An aspartate lying right beside a patch of hydrophobic side chains is the most distinctive residue of this site on the bacterial endoribonuclease YbeY. The binder is a nanobody, and both chains are numbered sequentially, without an antibody numbering scheme.

Target: MEKNKIHINCQIKNFDKTLVEMMKIAVKTTLARFNEKEHYSLSILICDDDKIKTLNATYRGISSPTDVLSFPTYERLPGTDELYLGDIAISFPTTIRQARENQHPVSQELSLLCIHGVLHLLGYDHETQEEESKMWALQNEILTALGMSTHVSGGLRA

Starting nanobody: EVQLVESGGGLVQPGGSLRLSCAASDYILDILYMGWYRQAPGKGREFVAAIFSDGDLYYADSVKGRFTISRDNSKNTVYLQMNSLRAEDTAVYYCAARDLFPRGYYYWGQGTQVTVSS

In silico complex, binder last:
Amino acid sequence: MEKNKIHINCQIKNFDKTLVEMMKIAVKTTLARFNEKEHYSLSILICDDDKIKTLNATYRGISSPTDVLSFPTYERLPGTDELYLGDIAISFPTTIRQARENQHPVSQELSLLCIHGVLHLLGYDHETQEEESKMWALQNEILTALGMSTHVSGGLRA
Amino acid sequence: EVQLVESGGGLVQPGGSLRLSCAASDYILDILYMGWYRQAPGKGREFVAAIFSDGDLYYADSVKGRFTISRDNSKNTVYLQMNSLRAEDTAVYYCAARDLFPRGYYYWGQGTQVTVSS
């Protein structure tokens, strides 16, 4: 049985390769909680604030930077038996700032943003209190499985 | 507007080799992958090979061990080295690229003919 495939594209100079491996683990751990018979794939772009602001403006009509964006597509990539979930963009400068604000390692903040982005690709949202609580609980379960702190509150805004 | 331009097709004997090239006519900033498809007479278009922006390689089973996809340092040109060619490799070969974020948009070349005949 083939495993999930995560394509990491980095636009940050001297990006720590151990962070790439940690991102892959976070995404695979998230996907493992869903249909084990499906072979998922997705891509993550690690970028700066200017790039993610451009994506936000171009595709969402919002002229501001953000920490993570998700673009679901749900397609079979030609030549694979994989269900391609979509694309995620993460701002690394924002990741660093939020890690400092939340007083935890950059690796933990980056993992949380990956988990959050994947859950959005899978159709989770936090528009209602019920949705928010469910998404929070799942994110905390996954962080615990990664051996990371579960003392994160308010989702990605914490 | 991005266009993909293929070259390197032609007539070759069984067992021979050809090298296909595909170059983007404009700069593509956020390509997820570039690859090759082919369409033989009377058949549907089939996947041949792809190289992803992170370096991952995919091959159809029918070409594994005979074809090699590669990319130049600029990442704007991909190559398909085709060795040990067989009659069943005869097809029009199309270059394709998929970018990130514009909801899975694909770019296609016009195709280049590969004919394997004695």

All structures and changes in binding here are computed predictions, with nothing measured at the bench. Each round makes replacements in the template, the best nanobody so far, beginning with the starting design.

## Round 1

Would you expect asparagine in place of both Leu32 and Phe52, tryptophan in place of Tyr58 and arginine in place of Tyr106 to help this binder engage the target?

Result: No, they should greatly hinder predicted engagement. In the template, Leu32 rests on target Tyr84, Phe52 on target His7 and Leu77, and Tyr58 on target Thr80. Small polar asparagines may sacrifice packing, but the variant cannot be placed reliably.

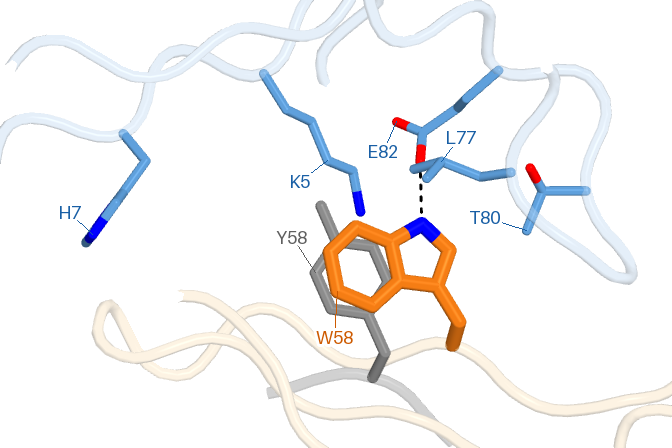
Tryptophan (orange) in place of Tyr58 (gray), with target Lys5, His7, Leu77, Thr80 and Glu82 in blue. These views use one predicted model apiece and draw its polar contacts as dashes; a bond that most other predictions lack is treated as absent in the text.

## Round 2

With alanine in place of Ser53, phenylalanine in place of Tyr58, tryptophan in place of Leu100 and asparagine in place of Phe101, is the binder stronger or weaker?

Result: Much weaker in the prediction, with no dependable binding geometry. The template's Phe101 nestles among target Leu45, Leu55, Tyr59, Phe71, Asp87, Ile88 and Ala89. Asparagine probably suits this largely hydrophobic pocket poorly, though its effect is not isolated.

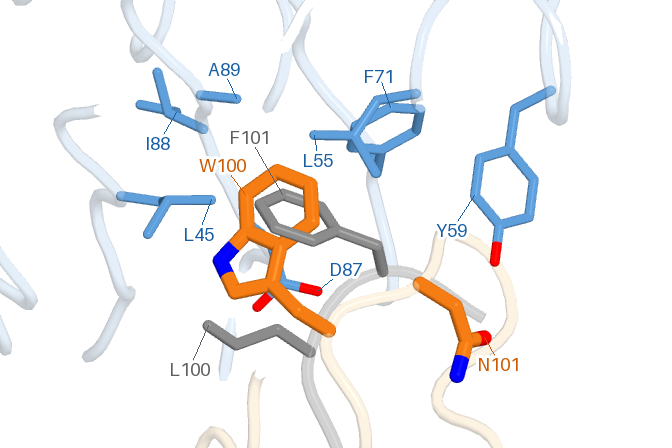
Tryptophan and asparagine in place of Leu100 and Phe101, near target Leu45, Phe71 and Asp87.

## Round 3

What's the likely effect of isoleucine in place of Asp54, glutamine in place of Tyr58, leucine in place of Pro102 and methionine in place of Arg103?

Result: Likely a large loss in computed binding. Asp54 hydrogen-bonds to target His7, which an isoleucine side chain cannot do, and Pro102 leans on target Tyr59. Either loss could matter, but the new contacts are uncertain.

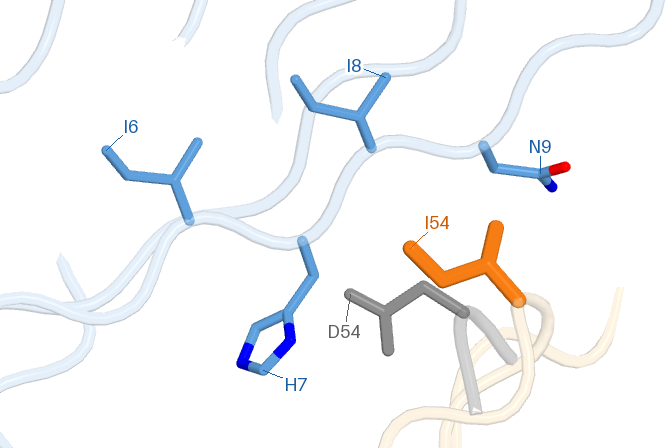
Isoleucine in place of Asp54, beside target His7 and Asn9.

## Round 4

Give a verdict on tyrosine in place of Phe52: tighter, looser or the same binding?

Result: About the same, as predicted, so the template stands. Both rings lie against target His7 and Leu77, and the added hydroxyl appears to contribute little.

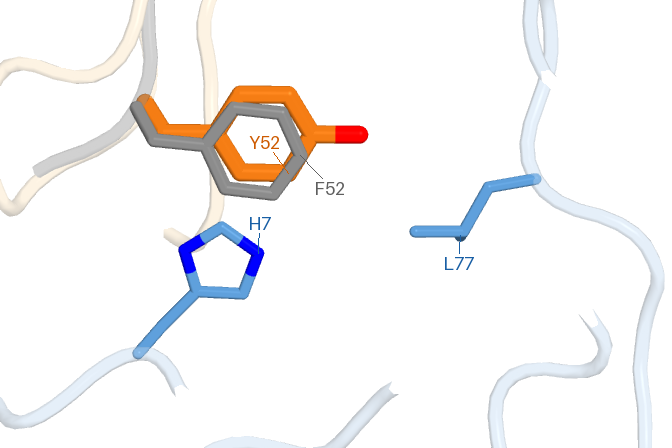
Tyrosine in place of Phe52, with target His7 and Leu77.

## Round 5

Would serine in place of Asp54, tyrosine in place of Arg98, lysine in place of Leu100 and valine in place of Phe101 be a gain or a loss?

Result: A large predicted loss, leaving the binder's position unresolved. Arg98 forms salt bridges with target Glu75 and Asp87, which uncharged tyrosine cannot reproduce. Valine may also be too short to fill the pocket.

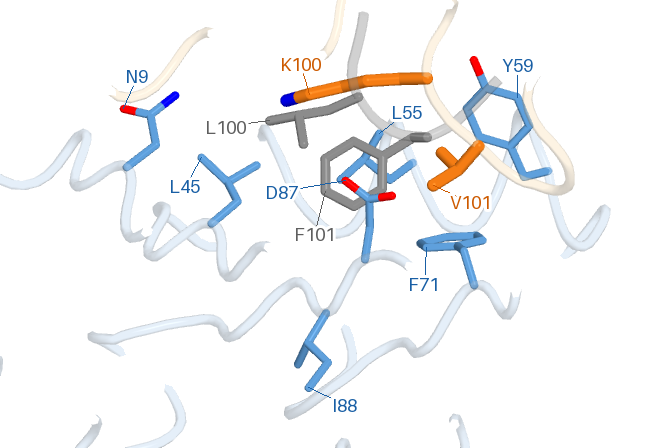
Lysine and valine in place of Leu100 and Phe101, near target Leu45, Phe71 and Asp87.

## Round 6

Would you expect glycine in place of Ser53 to help engagement?

Result: No, modelled engagement seems unaffected, and serine stays. Its hydrogen bond to target Asn9 dwindles to a glancing contact with glycine, while binder Arg98 lets go of target Tyr84 and Asp87. These interactions appear dispensable here.

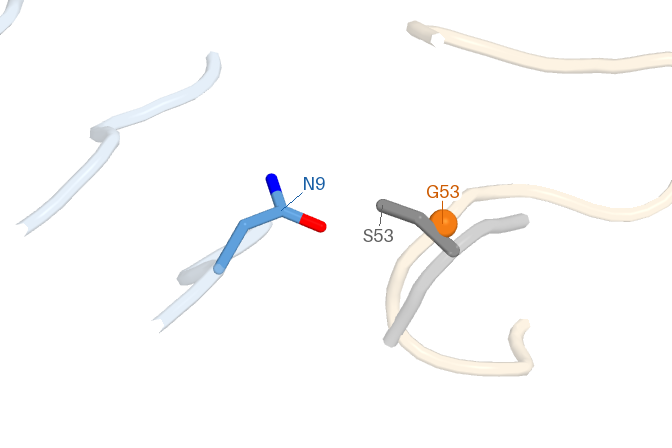
Glycine in place of Ser53, beside target Asn9.

## Round 7

With isoleucine in place of Leu32, proline in place of Asp56, leucine in place of Tyr58 and serine in place of Arg103, is the binder stronger or weaker?

Result: Weaker, by prediction. Proline gives up Asp56's salt bridge to target Lys5, Ile32 only grazes target Tyr84, and binder Phe52 leaves target Leu77. Ser103 gains hydrogen bonds to target Asp87 and the backbone of target Phe71, but these and other new contacts apparently fail to compensate.

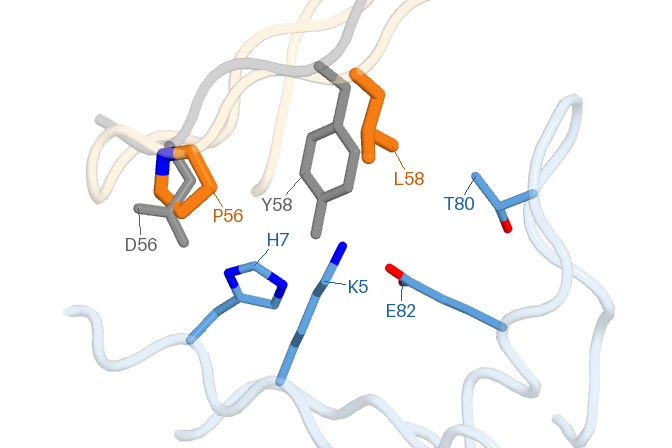
Proline and leucine in place of Asp56 and Tyr58, with target Lys5, His7 and Thr80.

## Round 8

What's the likely effect of tyrosine in place of Phe52, asparagine in place of Tyr58, tryptophan in place of Phe101 and glutamate in place of Pro102?

Result: Likely a gain in computed binding, and all four enter the template. Trp101 keeps the pocket contacts and adds a hydrogen bond from its backbone to target Asp87. Glu102 rests on target Tyr59 as proline did, while Asn58 merely brushes target Thr80 and Tyr52 keeps target His7.

Elsewhere, binder Asp54 gains a backbone hydrogen bond to target Asn9, while binder Asp30 and Arg98 lose their links to target Gln11 and Asp87, respectively. The backbone bonds may explain the gain, but no single replacement can be credited.

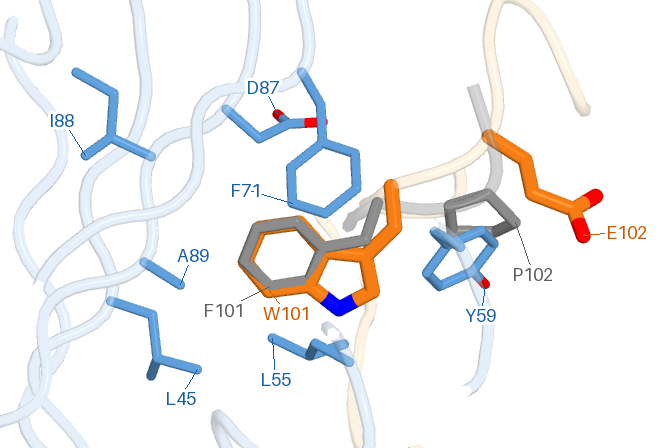
Tryptophan and glutamate in place of Phe101 and Pro102, with target Tyr59, Phe71 and Asp87.

## Round 9

Give a verdict on leucine in place of Asp54, phenylalanine in place of Trp101, histidine in place of Gly104 and valine in place of Tyr106: tighter, looser or the same?

Result: Far looser in the prediction, with no trustworthy placement. Leucine and valine cannot make the side-chain hydrogen bonds of Asp54 to target His7 and Tyr106 to target Glu75. Phenylalanine fits the pocket in the starting design, so suspicion falls more on the other replacements.

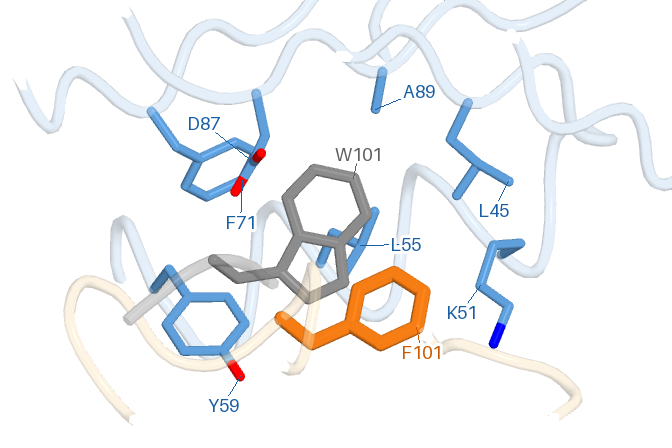
Phenylalanine in place of Trp101, among target Leu45, Leu55, Tyr59 and Phe71.

## Round 10

Would alanine in place of both Asp30 and Ser53, serine in place of Arg98 and isoleucine in place of Leu100 be a gain or a loss?

Result: A large computed loss. The template pairs Asp30 with target Lys51 and Arg98 with target Glu75. Removing both binder charges is a plausible cause, though the variant's structure is too uncertain to confirm it.

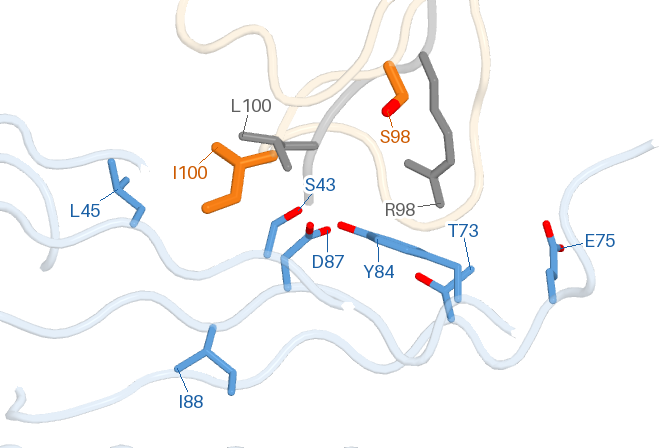
Serine and isoleucine in place of Arg98 and Leu100, near target Glu75, Tyr84 and Asp87.

## Round 11

Would you expect leucine in place of Ile28 to help engagement?

Result: No, predicted engagement seems unaffected, and isoleucine stays. Neither of these similar side chains makes lasting contact with the target.

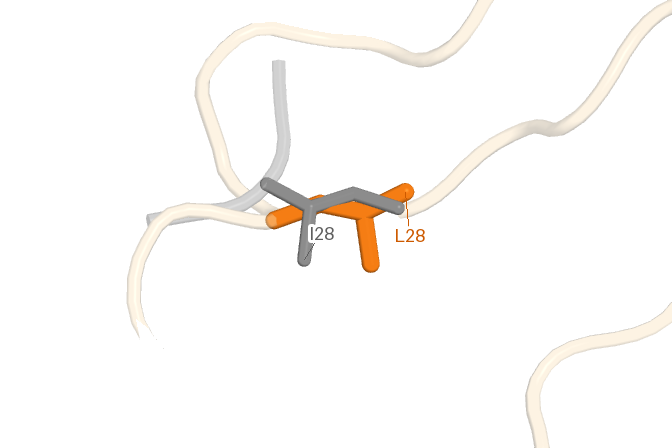
Leucine in place of Ile28, with no target residue near enough to draw.

## Round 12

With glutamate in place of Leu29, phenylalanine in place of both Tyr33 and Trp101, and lysine in place of Tyr105, is the binder stronger or weaker?

Result: Stronger, by prediction, and all four join the template. Where Leu29 has no steady partner, Glu29 forms a salt bridge with target Lys51. Phe101 retains most pocket contacts and the backbone bond to target Asp87, while positions 33 and 105 make little or no contact. The new charge pair is a plausible contributor, but it is not tested alone.

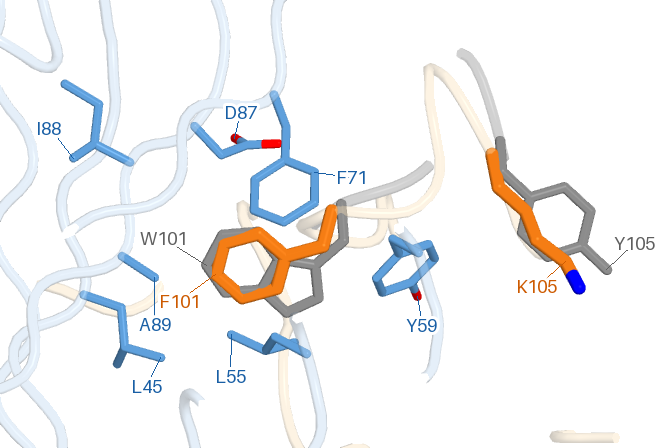
Phenylalanine and lysine in place of Trp101 and Tyr105, with target Tyr59, Phe71 and Asp87.

## Round 13

What's the likely effect of glycine in place of Ser53, phenylalanine in place of Leu57, tyrosine in place of Arg98 and aspartate in place of Tyr106?

Result: Likely a large loss in modelled binding. Target Glu75 loses both its salt bridge with Arg98 and its hydrogen bond with Tyr106, and binder Phe47 comes away from target Pro78. Since glycine at 53 is tolerated alone, the slackened hold on this target loop is the likelier cause.

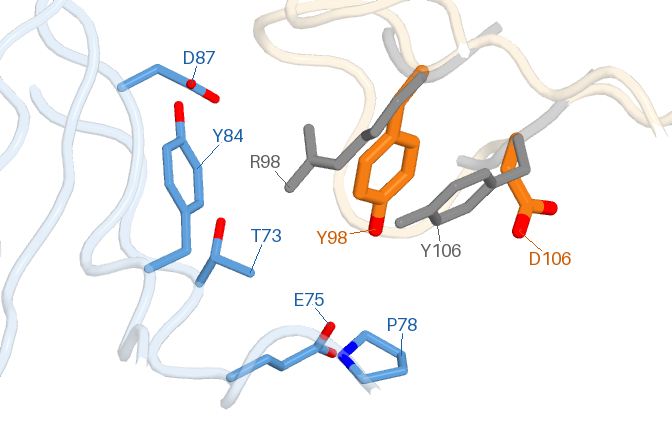
Tyrosine and aspartate in place of Arg98 and Tyr106, near target Glu75, Pro78 and Tyr84.

## Round 14

Give a verdict on asparagine in place of Ser53, proline in place of Asp54, lysine in place of Phe101 and arginine in place of Tyr106: tighter, looser or the same?

Result: Far looser, as computed, and the new contacts are unresolved. Lysine would bring a charge into the mostly nonpolar pocket. Proline could disrupt the hydrogen bonding of Asp54 to target His7 and Asn9.

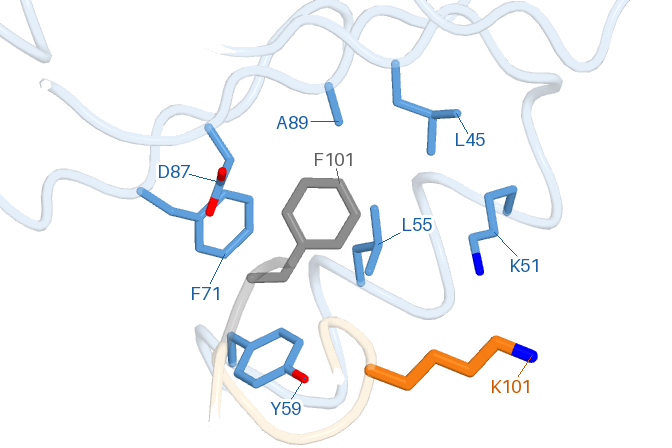
Lysine in place of Phe101, overlaid on the template's pose, with target Leu55, Phe71 and Asp87.

## Round 15

Would leucine in place of Asp99 be a gain or a loss for binding?

Result: A predicted gain, and leucine enters the template. Neither residue contacts the target steadily, and binder Tyr106 even loses its hydrogen bond to target Glu75. The contacts do not explain this improvement.

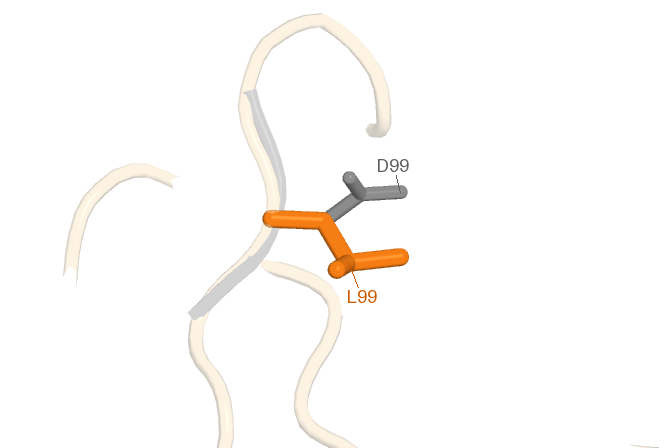
Leucine in place of Asp99, with no target residue near enough to draw.

## Round 16

Would you expect asparagine in place of Tyr52, serine in place of Asp56, tyrosine in place of Phe101 and methionine in place of Tyr106 to help engagement?

Result: No, they should greatly hinder modelled engagement. Asn52 and Ser56 abandon the contacts with target Lys5, His7 and Leu77. Tyr101 stays in the pocket but loses target Leu45 and Ala89, perhaps because its hydroxyl is hard to bury. Binder Arg103 also comes near target Arg60, which may repel it.

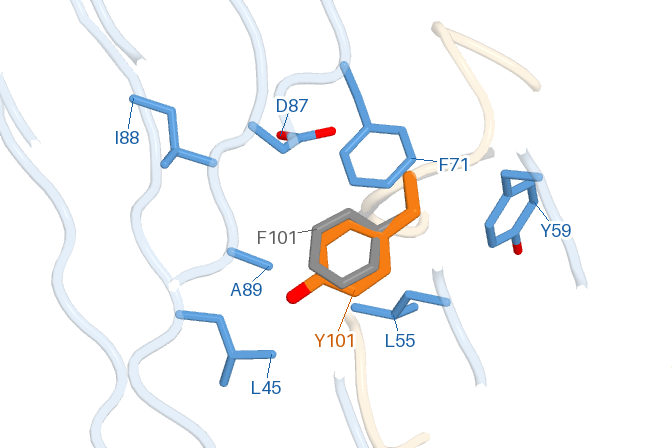
Tyrosine in place of Phe101, among target Leu45, Tyr59, Phe71 and Ala89.

## Round 17

With threonine in place of Arg98, arginine in place of Phe101, isoleucine in place of Glu102 and leucine in place of Arg103, is the binder stronger or weaker?

Result: Much weaker in the prediction, with no settled arrangement on the target. Threonine cannot keep the salt bridge to target Glu75, and charged arginine is probably a poor substitute for the pocket's aromatic ring.

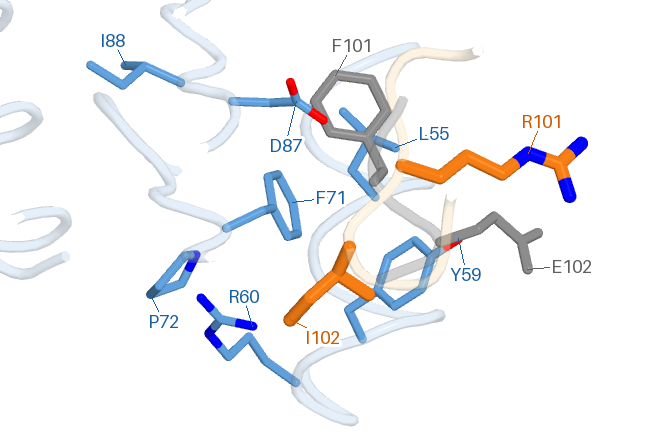
Arginine and isoleucine in place of Phe101 and Glu102, near target Tyr59, Arg60 and Phe71.

## The design and its target

The best design is the template from round 15, with a confidently modelled interface and far better predicted binding than the start. It carries Tyr52, Asn58 and Glu102 from round 8, Glu29, Phe33 and Lys105 from round 12, and Leu99. Position 101 is back to phenylalanine.

Final nanobody: EVQLVESGGGLVQPGGSLRLSCAASDYIEDILFMGWYRQAPGKGREFVAAIYSDGDLNYADSVKGRFTISRDNSKNTVYLQMNSLRAEDTAVYYCAARLLFERGKYYWGQGTQVTVSS

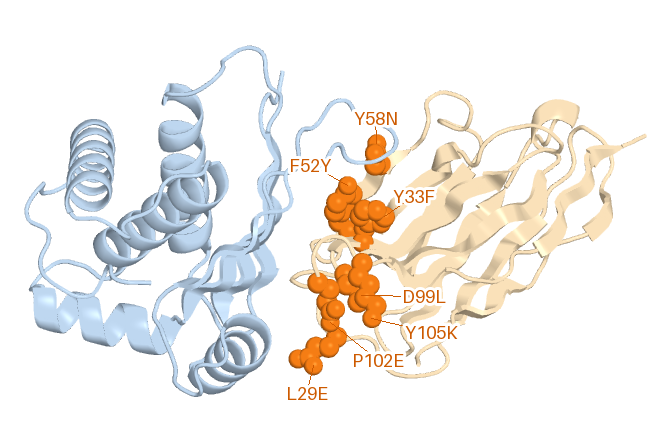
The final complex, with the target pale blue, the binder pale orange and side chains that differ from the start as orange spheres.

The predictions favor phenylalanine or tryptophan at binder position 101, filling the pocket of target Leu45, Leu55, Tyr59 and Phe71 while its backbone bonds to target Asp87. Around it they favor complementary charges: Arg98 for target Glu75, Asp56 for target Lys5, and acids at 29 and 30 for target Lys51. They also favor an aromatic ring at 52 against target His7, and Asp54 hydrogen-bonding to target His7 and Asn9. Binder Leu32 covers target Tyr84, and framework Tyr37 and Phe47, never varied, rest on target Pro78. Leucine at 99 is the only replacement predicted to help on its own, for reasons the contacts leave open.

The predictions disfavor small, polar or charged side chains at 101, asparagine at 52, and removal of Asp54, Asp56 or Arg98. Each of these warnings comes from rounds with several replacements, so it rests on a recurring pattern and not on an isolated test.